Fitting a two-helix minibinder to a mobilization protein

The surface our binder covers is a pair of long helices and the short loop between them, on a mobilization protein from Bacillota. Hydrophobic side chains run along it, flanked by polar and charged ones, and the 81-residue minibinder lays its own two helices against them. Every structure and outcome here is computed, with effects on binding inferred from predicted complexes rather than measured.

Target sequence: MNVKSDEERKSKVLKVRLNDSEFAKLKKYTEESGLRSMSEYIFNSILATPIIELTDEELAPDKARFKEIADRINSIAIQVNQTGNIYPEDMQEIRQGVEEISARLAEYQEKLESLAVTPQTFKAIVDKAHEDVRK

Starting binder: DVLMRFYRDIKSALDDIDASITAFENKERQLIEEAERAGGGSPEAQRKIRKLRRIIAELRSWLRMLEDRASRFYNALIASQ

Backbone model:
């Protein structure tokens, strides 16, 4: 059953003035997206606005973690030179840090790939945004 | 812009890790030379050399994995421009 309830019916109108260039772009993007109308494209674009903000503040913890692991390896190298001992706990700590860093880089790679805007990529972003709103 | 700077900081950290592993490799070479002067060294000295060699191998494997992951990130960054 695909009929919308009265609460889901779209009854509001928004008027926006566009110059010829702006209108042509909107029409082109709507057609490439595979969505049924410019109105649908506009609404879904607002919902799918990417909130991927990669700032120095967001990246600072990851940079610090990279340096911490590098410093820890160096500290262990100094310790080995002085005492000849390497403890299993130290190597386990480094392994965990390496795995964490690897996962972080993979996450950033995925974010970069999601920023490649195509009609199909845009629709996937919109579908996910709709899913998140329902929760 | 921000992400390129982030990549350069990552690369710098990886270079620091490489330098630290080189220090381990230099220590291994030093221990091997000392053992050779002592006629092959004690069994304990040989065990230390083998343990250090194994650790160096692990660290080099981890560095290679991180360098590969960083290269993939860089390629995605360039492709996004």
């Amino acid at each position: 059953m695909n009929v919308k309830s009265d609460e889901e019916r779209k009854s509001k109108v928004l008027k926006v003035r566009l110059n010829d260039s702006e209108f042509a772009k909107l029409k082109k993007y709507t057609e490439e997206s595979g969505l049924r109308s410019m109105s649908e494209y506009i609404f879904n674009s607002i919902l799918a606005t990417p909130i991927i903000e990669l700032t120095d503040e967001e990246l600072a913890p990851d940079k610090a973690r990279f340096k911490e692991i590098a410093d820890r390896i160096n500290s262990i190298a100094i310790q080995v030179n002085q005492t000849g001992n390497i403890y299993p706990e130290d190597m386990q700590e480094i392994r965990q840090g390496v795995e964490e860093i690897s996962a972080r880089l993979a996450e950033y790679q995925e974010k970069l790939e999601s920023l490649a805007v195509t009609p199909q990529t845009f629709k996937a972003i919109v579908d996910k945004a709709h899913e998140d709103v329902r929760k | 812009d921000v992400l390129m700077r982030f990549y350069r900081d990552i690369k710098s950290a990886l270079d620091d890790i490489d330098a630290s592993i080189t220090a381990f490799e230099n220590k291994e070479r030093q221990l091997i030379e000392e053992a050779e002067r002592a006629g092959g060294g004690s069994p304990e000295a040989q065990r230390k050399i083998r343990k250090l060699r194994r650790i160096i191998a692990e660290l080099r494997s981890w560095l290679r994995m991180l360098e590969d992951r960083a290269s993939r990130f860089y390629n995605a960054l360039i492709a996004s421009q």

Each mutant is built on the reference, the best design so far, and compared with it. Edits always refer to the binder.

We begin with V2→A, I10→T and K51→G, which together underperform the starting design in silico. A2 still touches the target's T55, and T10 keeps target F66 while adding L105. Glycine, however, gives up K51's hydrogen bond to the backbone of target I86 and tends to loosen helices, making it a plausible culprit.

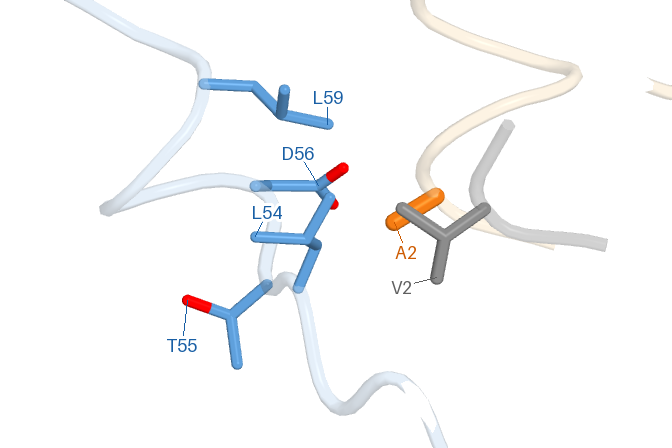
V2→A near target T55 and D56, with the old side chain gray, the new one orange and target residues blue. Dashes in these pictures mark polar contacts in a single prediction; the text follows the consensus of the predictions, so the two can differ.

Combining V2→A and I10→T with L77→V outperforms the reference in silico. V77 largely withdraws from target L112, but the binder's A2, F6, F73 and A76 pick up target D56, F66, L105 and Q109, respectively. Keeping K51, shortening L77 or both must separate this mutant from the previous one. All three edits carry forward.

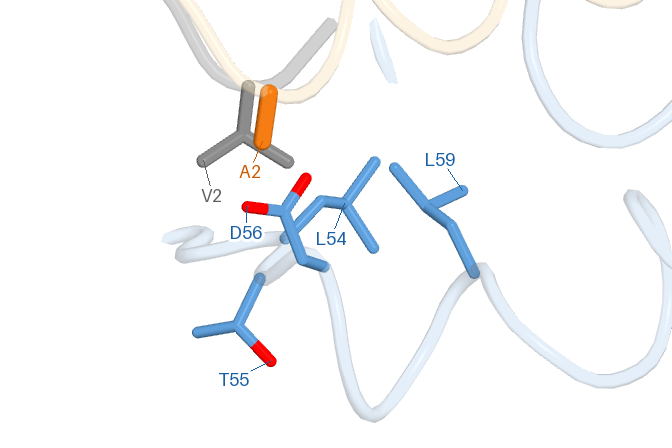
V2→A beside target L54, T55, D56 and L59.

Next come A13→N, A23→S and F24→I, and the mutant underperforms by a wide margin. No reliable complex is predicted, so only the old contacts offer clues. A13 sits against target F66, where a polar amide may fit poorly, while F24 covers target I76 and A77 and A23 just grazes N81.

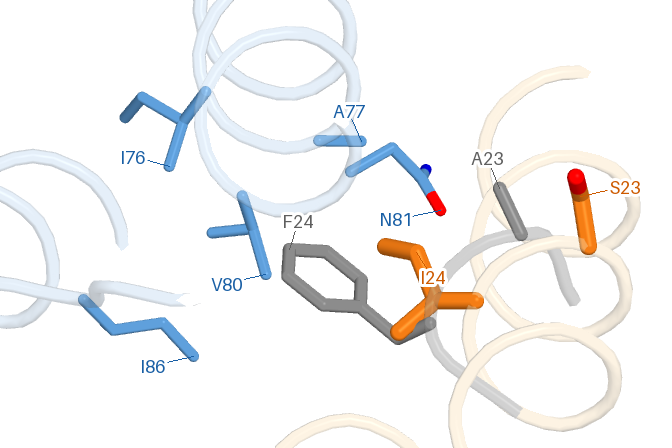
F24→I and A23→S overlaid on the reference pose, near target A77, V80 and N81.

With A2→Q, F24→A and A76→F, the design falls far below the reference in silico, again without a dependable placement. Alanine strips away the ring that covers target I76 and A77. The other edits add bulk where alanines rest against target T55 and D56, and Q109 and L112. Any of these could contribute.

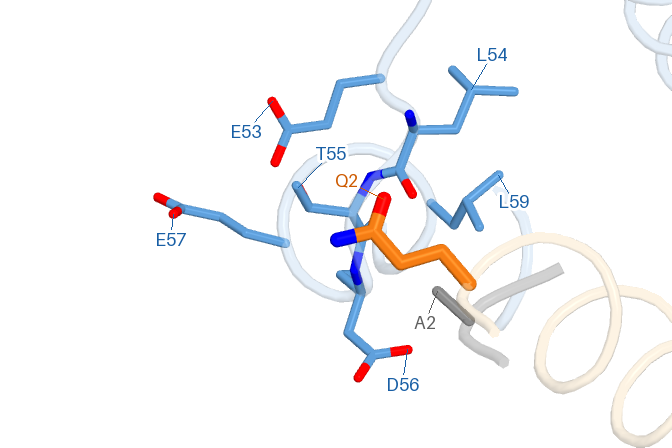
A2→Q overlaid on the reference pose, near target T55 and D56.

The mutant carrying L3→I, D9→I and A23→P underperforms heavily. Its position on the target is uncertain. I3 reshapes a side chain that meets target L54 and L112, and I9 cannot make the salt bridge to target K63. Proline, lacking a backbone NH, may also disrupt the binder's first helix.

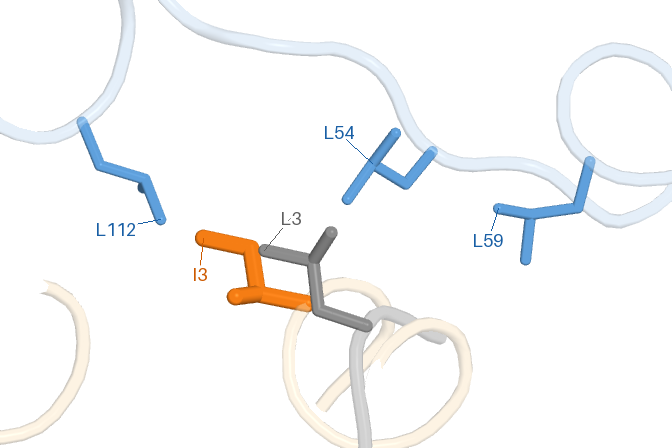
L3→I among target L54, L59 and L112.

F6→H, D16→E and L66→M also underperform badly, leaving no trustworthy pose. The binder's F6 nestles among target L59, D62, K63, F66 and Y108, which may suit a more polar ring less well. D16 only skims target A70, but L66 lies against V98, I101 and S102, so a change there could matter too.

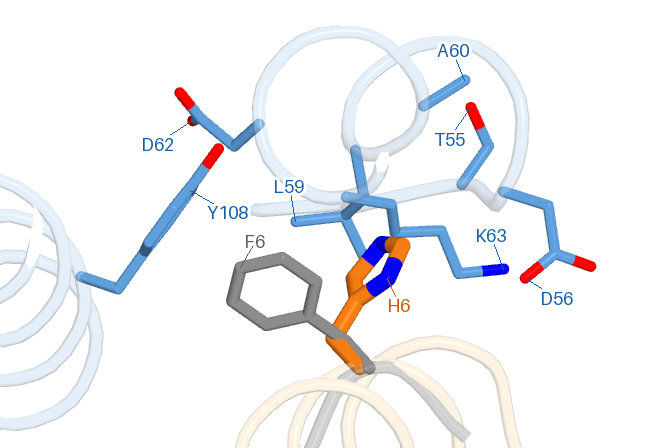
F6→H overlaid on the reference pose, near target L59, K63 and Y108.

For I17→M, W62→E and A76→Y, the computed result is a steep drop. The complex is too uncertain to read, but W62 normally spreads over target M91, I94, R95 and V98, and a charge on that mostly hydrophobic patch is probably costly. The edits also disturb I17's fit against target A70 and I73 and may crowd L112.

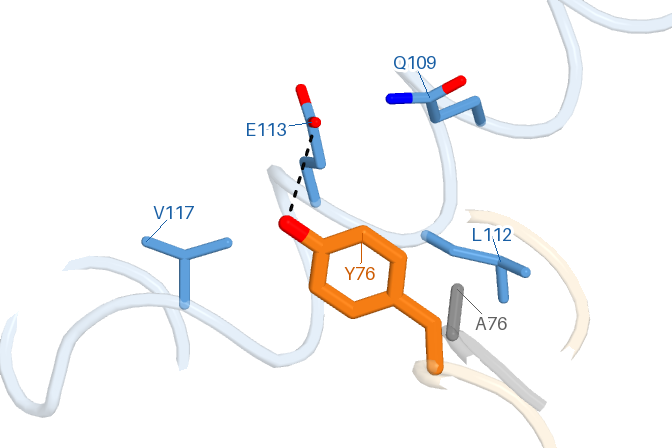
A76→Y near target Q109, L112 and E113.

Making D16→I, A23→L and L52→F yields a mutant that greatly outperforms the reference in silico. All three positions previously only brushed the target. Now I16 lies against target K67, A70 and N74, and L23 against A77, I78 and N81, with a backbone hydrogen bond to N81. F52 covers target V80, G84 and I86.

Nearby, the binder's S20 and K48 gain hydrogen bonds to the backbone of target N74 and G84, though F24 loses I76. Burying more surface along the rim likely explains the gain, which belongs to the edits as a group. This becomes the reference.

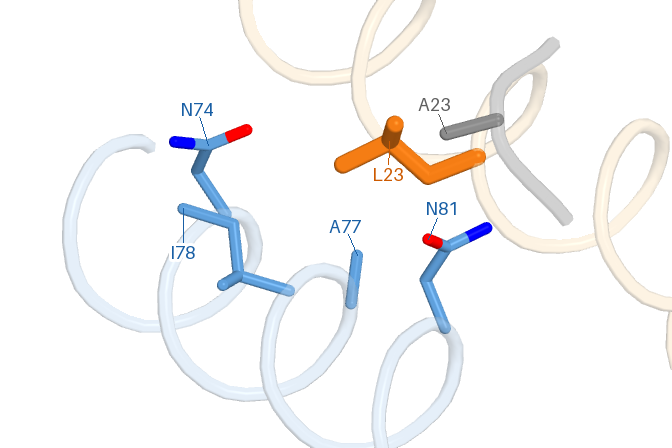
A23→L beside target N74, A77, I78 and N81.

F24→Y, R69→H and F73→L together underperform sharply. Y24 keeps the same neighbours, but the binder's second helix gives up contacts. H69 hydrogen-bonds to target S102 while losing A106 and arginine's bond to Q109, and L73 retains Y108 but loses L105 and L112. The shorter side chains seem unable to span this stretch.

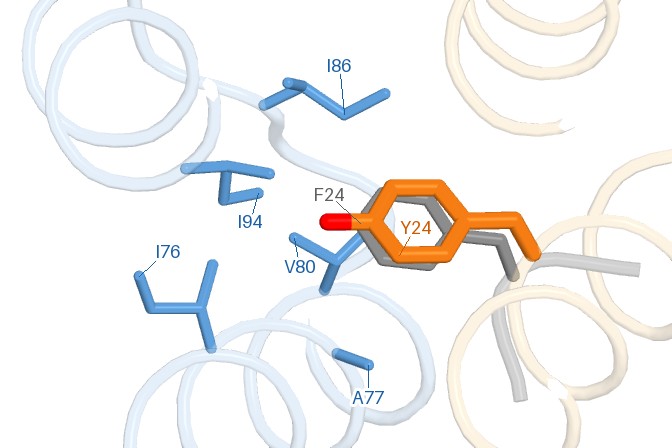
F24→Y among target A77, V80 and I86.

A mutant with L3→P, A70→I and V77→M comes out about level in silico, so the reference stays. P3 loses most of leucine's contact with target L54, L59 and L112, while I70 settles onto L105 and M77 remains peripheral. Gains and losses may cancel, and proline is usually easier to accommodate in a helix's first turn.

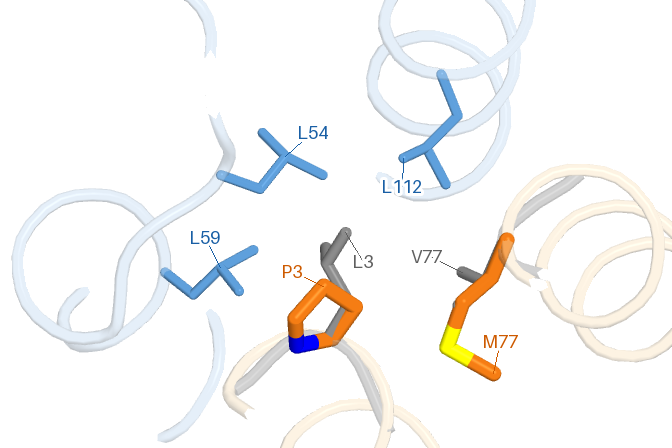
L3→P and V77→M near target L54, L59 and L112.

Introducing F6→Y, S20→Y and W62→Q makes the design underperform severely. No convincing complex emerges. Y6 brings a hydroxyl into the pocket by target L59 and F66, Y20 replaces a small hydrogen-bonding partner of target N74, and Q62 removes the broad ring over target M91 and I94. Their separate costs are unknown.

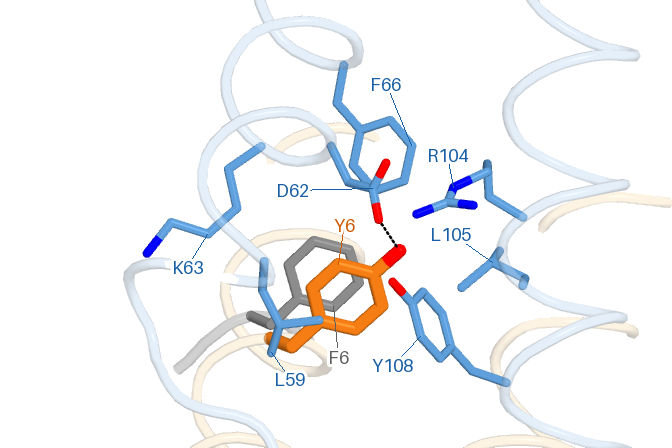
F6→Y near target L59, F66 and Y108.

The combination of A2→L, F24→A and K27→S lands far behind the reference in silico, with its pose unresolved. L2 adds bulk by target T55 and D56, and S27 is probably too short for lysine's hydrogen bond to the backbone of target N81. Alanine at 24 again accompanies a large loss, perhaps by leaving target A77, V80 and I86 uncovered.

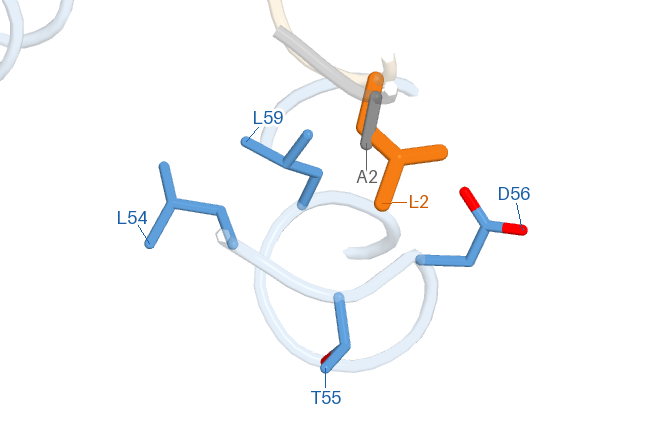
A2→L beside target T55, D56 and L59.

With F24→Y, N26→D and M65→L, performance is essentially unchanged, and the edits are dropped. Y24 holds target A77, V80 and I86, D26 stays marginal at N81, and L65 lets go of S102. Since tyrosine is tolerated here, its earlier showing more likely reflects R69→H, F73→L or both.

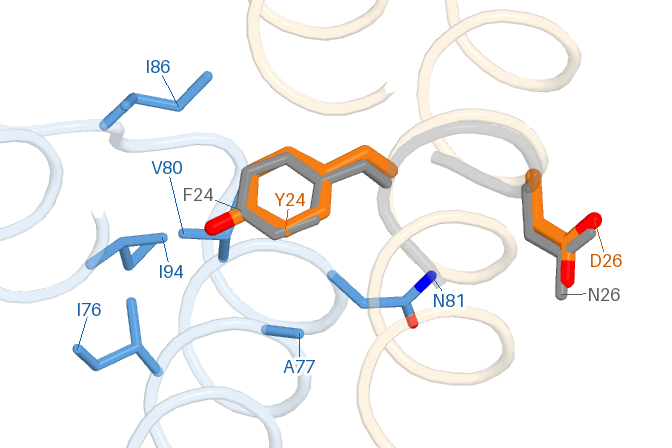
F24→Y and N26→D near target A77, V80, N81 and I86.

I55→V, R72→Q and S80→T roughly tie with the reference, which remains in place. Valine still reaches target I86 and M91, and Q72 is as peripheral to Q109 as arginine was. T80 adds contact with target L112 without an evident net benefit.

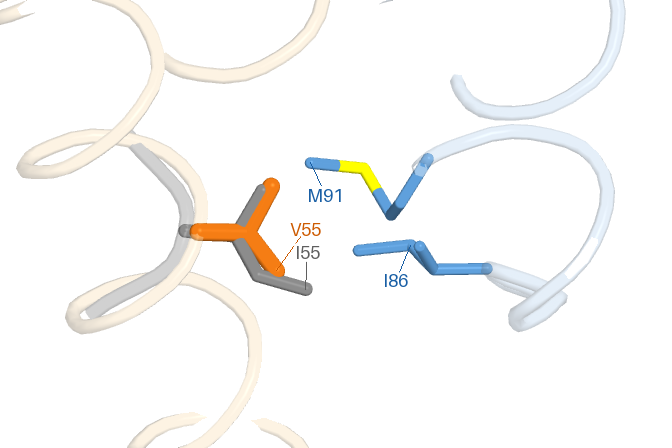
I55→V against target I86 and M91.

Changing R5→E, S20→M and A79→V gives a mutant that underperforms in silico. E5 trades a salt bridge with target D56 for one with K63, and the binder's A2 loses T55 and D56. M20 meets target A77 and I94 instead of hydrogen-bonding to N74, while V79 stays off the interface. The binder appears to shift, and the new packing may not repay the lost polar contacts.

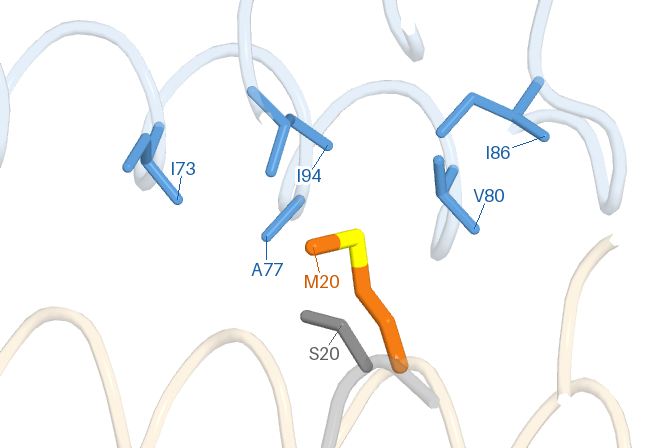
S20→M near target I73, A77 and I94, with the old binder overlaid on the new pose.

F24→I, F52→L and I55→V perform about as well as the reference and are not adopted. I24 keeps target A77 and V80 but loses I86, L52 only skims the loop, and V55 holds its contacts. The binder's K51 and E58 gain target I86 and M91, perhaps compensating. Neither ring, then, looks essential in this background.

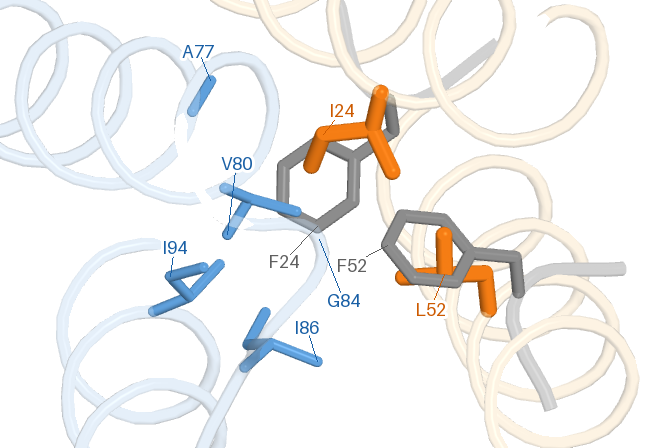
F24→I and F52→L near target A77, V80, G84 and I86.

The best design overall carries V2→A, I10→T, D16→I, A23→L, L52→F and L77→V. It far outperforms the start in silico, with a confidently predicted interface.

Final binder: DALMRFYRDTKSALDIIDASITLFENKERQLIEEAERAGGGSPEAQRKIRKFRRIIAELRSWLRMLEDRASRFYNAVIASQ

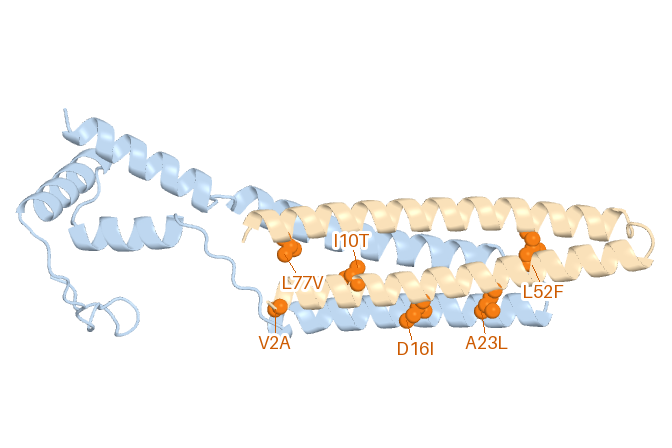
The final complex, with the target pale blue, the binder pale orange and side chains changed from the start as orange spheres.

The predictions favor a long hydrophobic seam, held by the binder's F6 near target L59 and F66, W62 over M91 to V98, and F73 against L105, Y108 and L112. They also favor hydrophobic side chains at binder positions 16 and 23, along the target's K67 to N81 stretch. Position 24 accepts phenylalanine, tyrosine or isoleucine, position 52 phenylalanine or leucine, and position 55 isoleucine or valine.

Among polar contacts, the favored designs pair binder R5 and D9 with target D56 and K63, S20 with N74, and R69 with Q109, while K27 and K51 reach the target backbone around the loop. The predictions discourage more polar replacements for F6 or W62, alanine at 24, bulk at 20, proline or glycine within a helix, and shortening R69 and F73 together. Because every mutant combines edits, each preference remains an inference.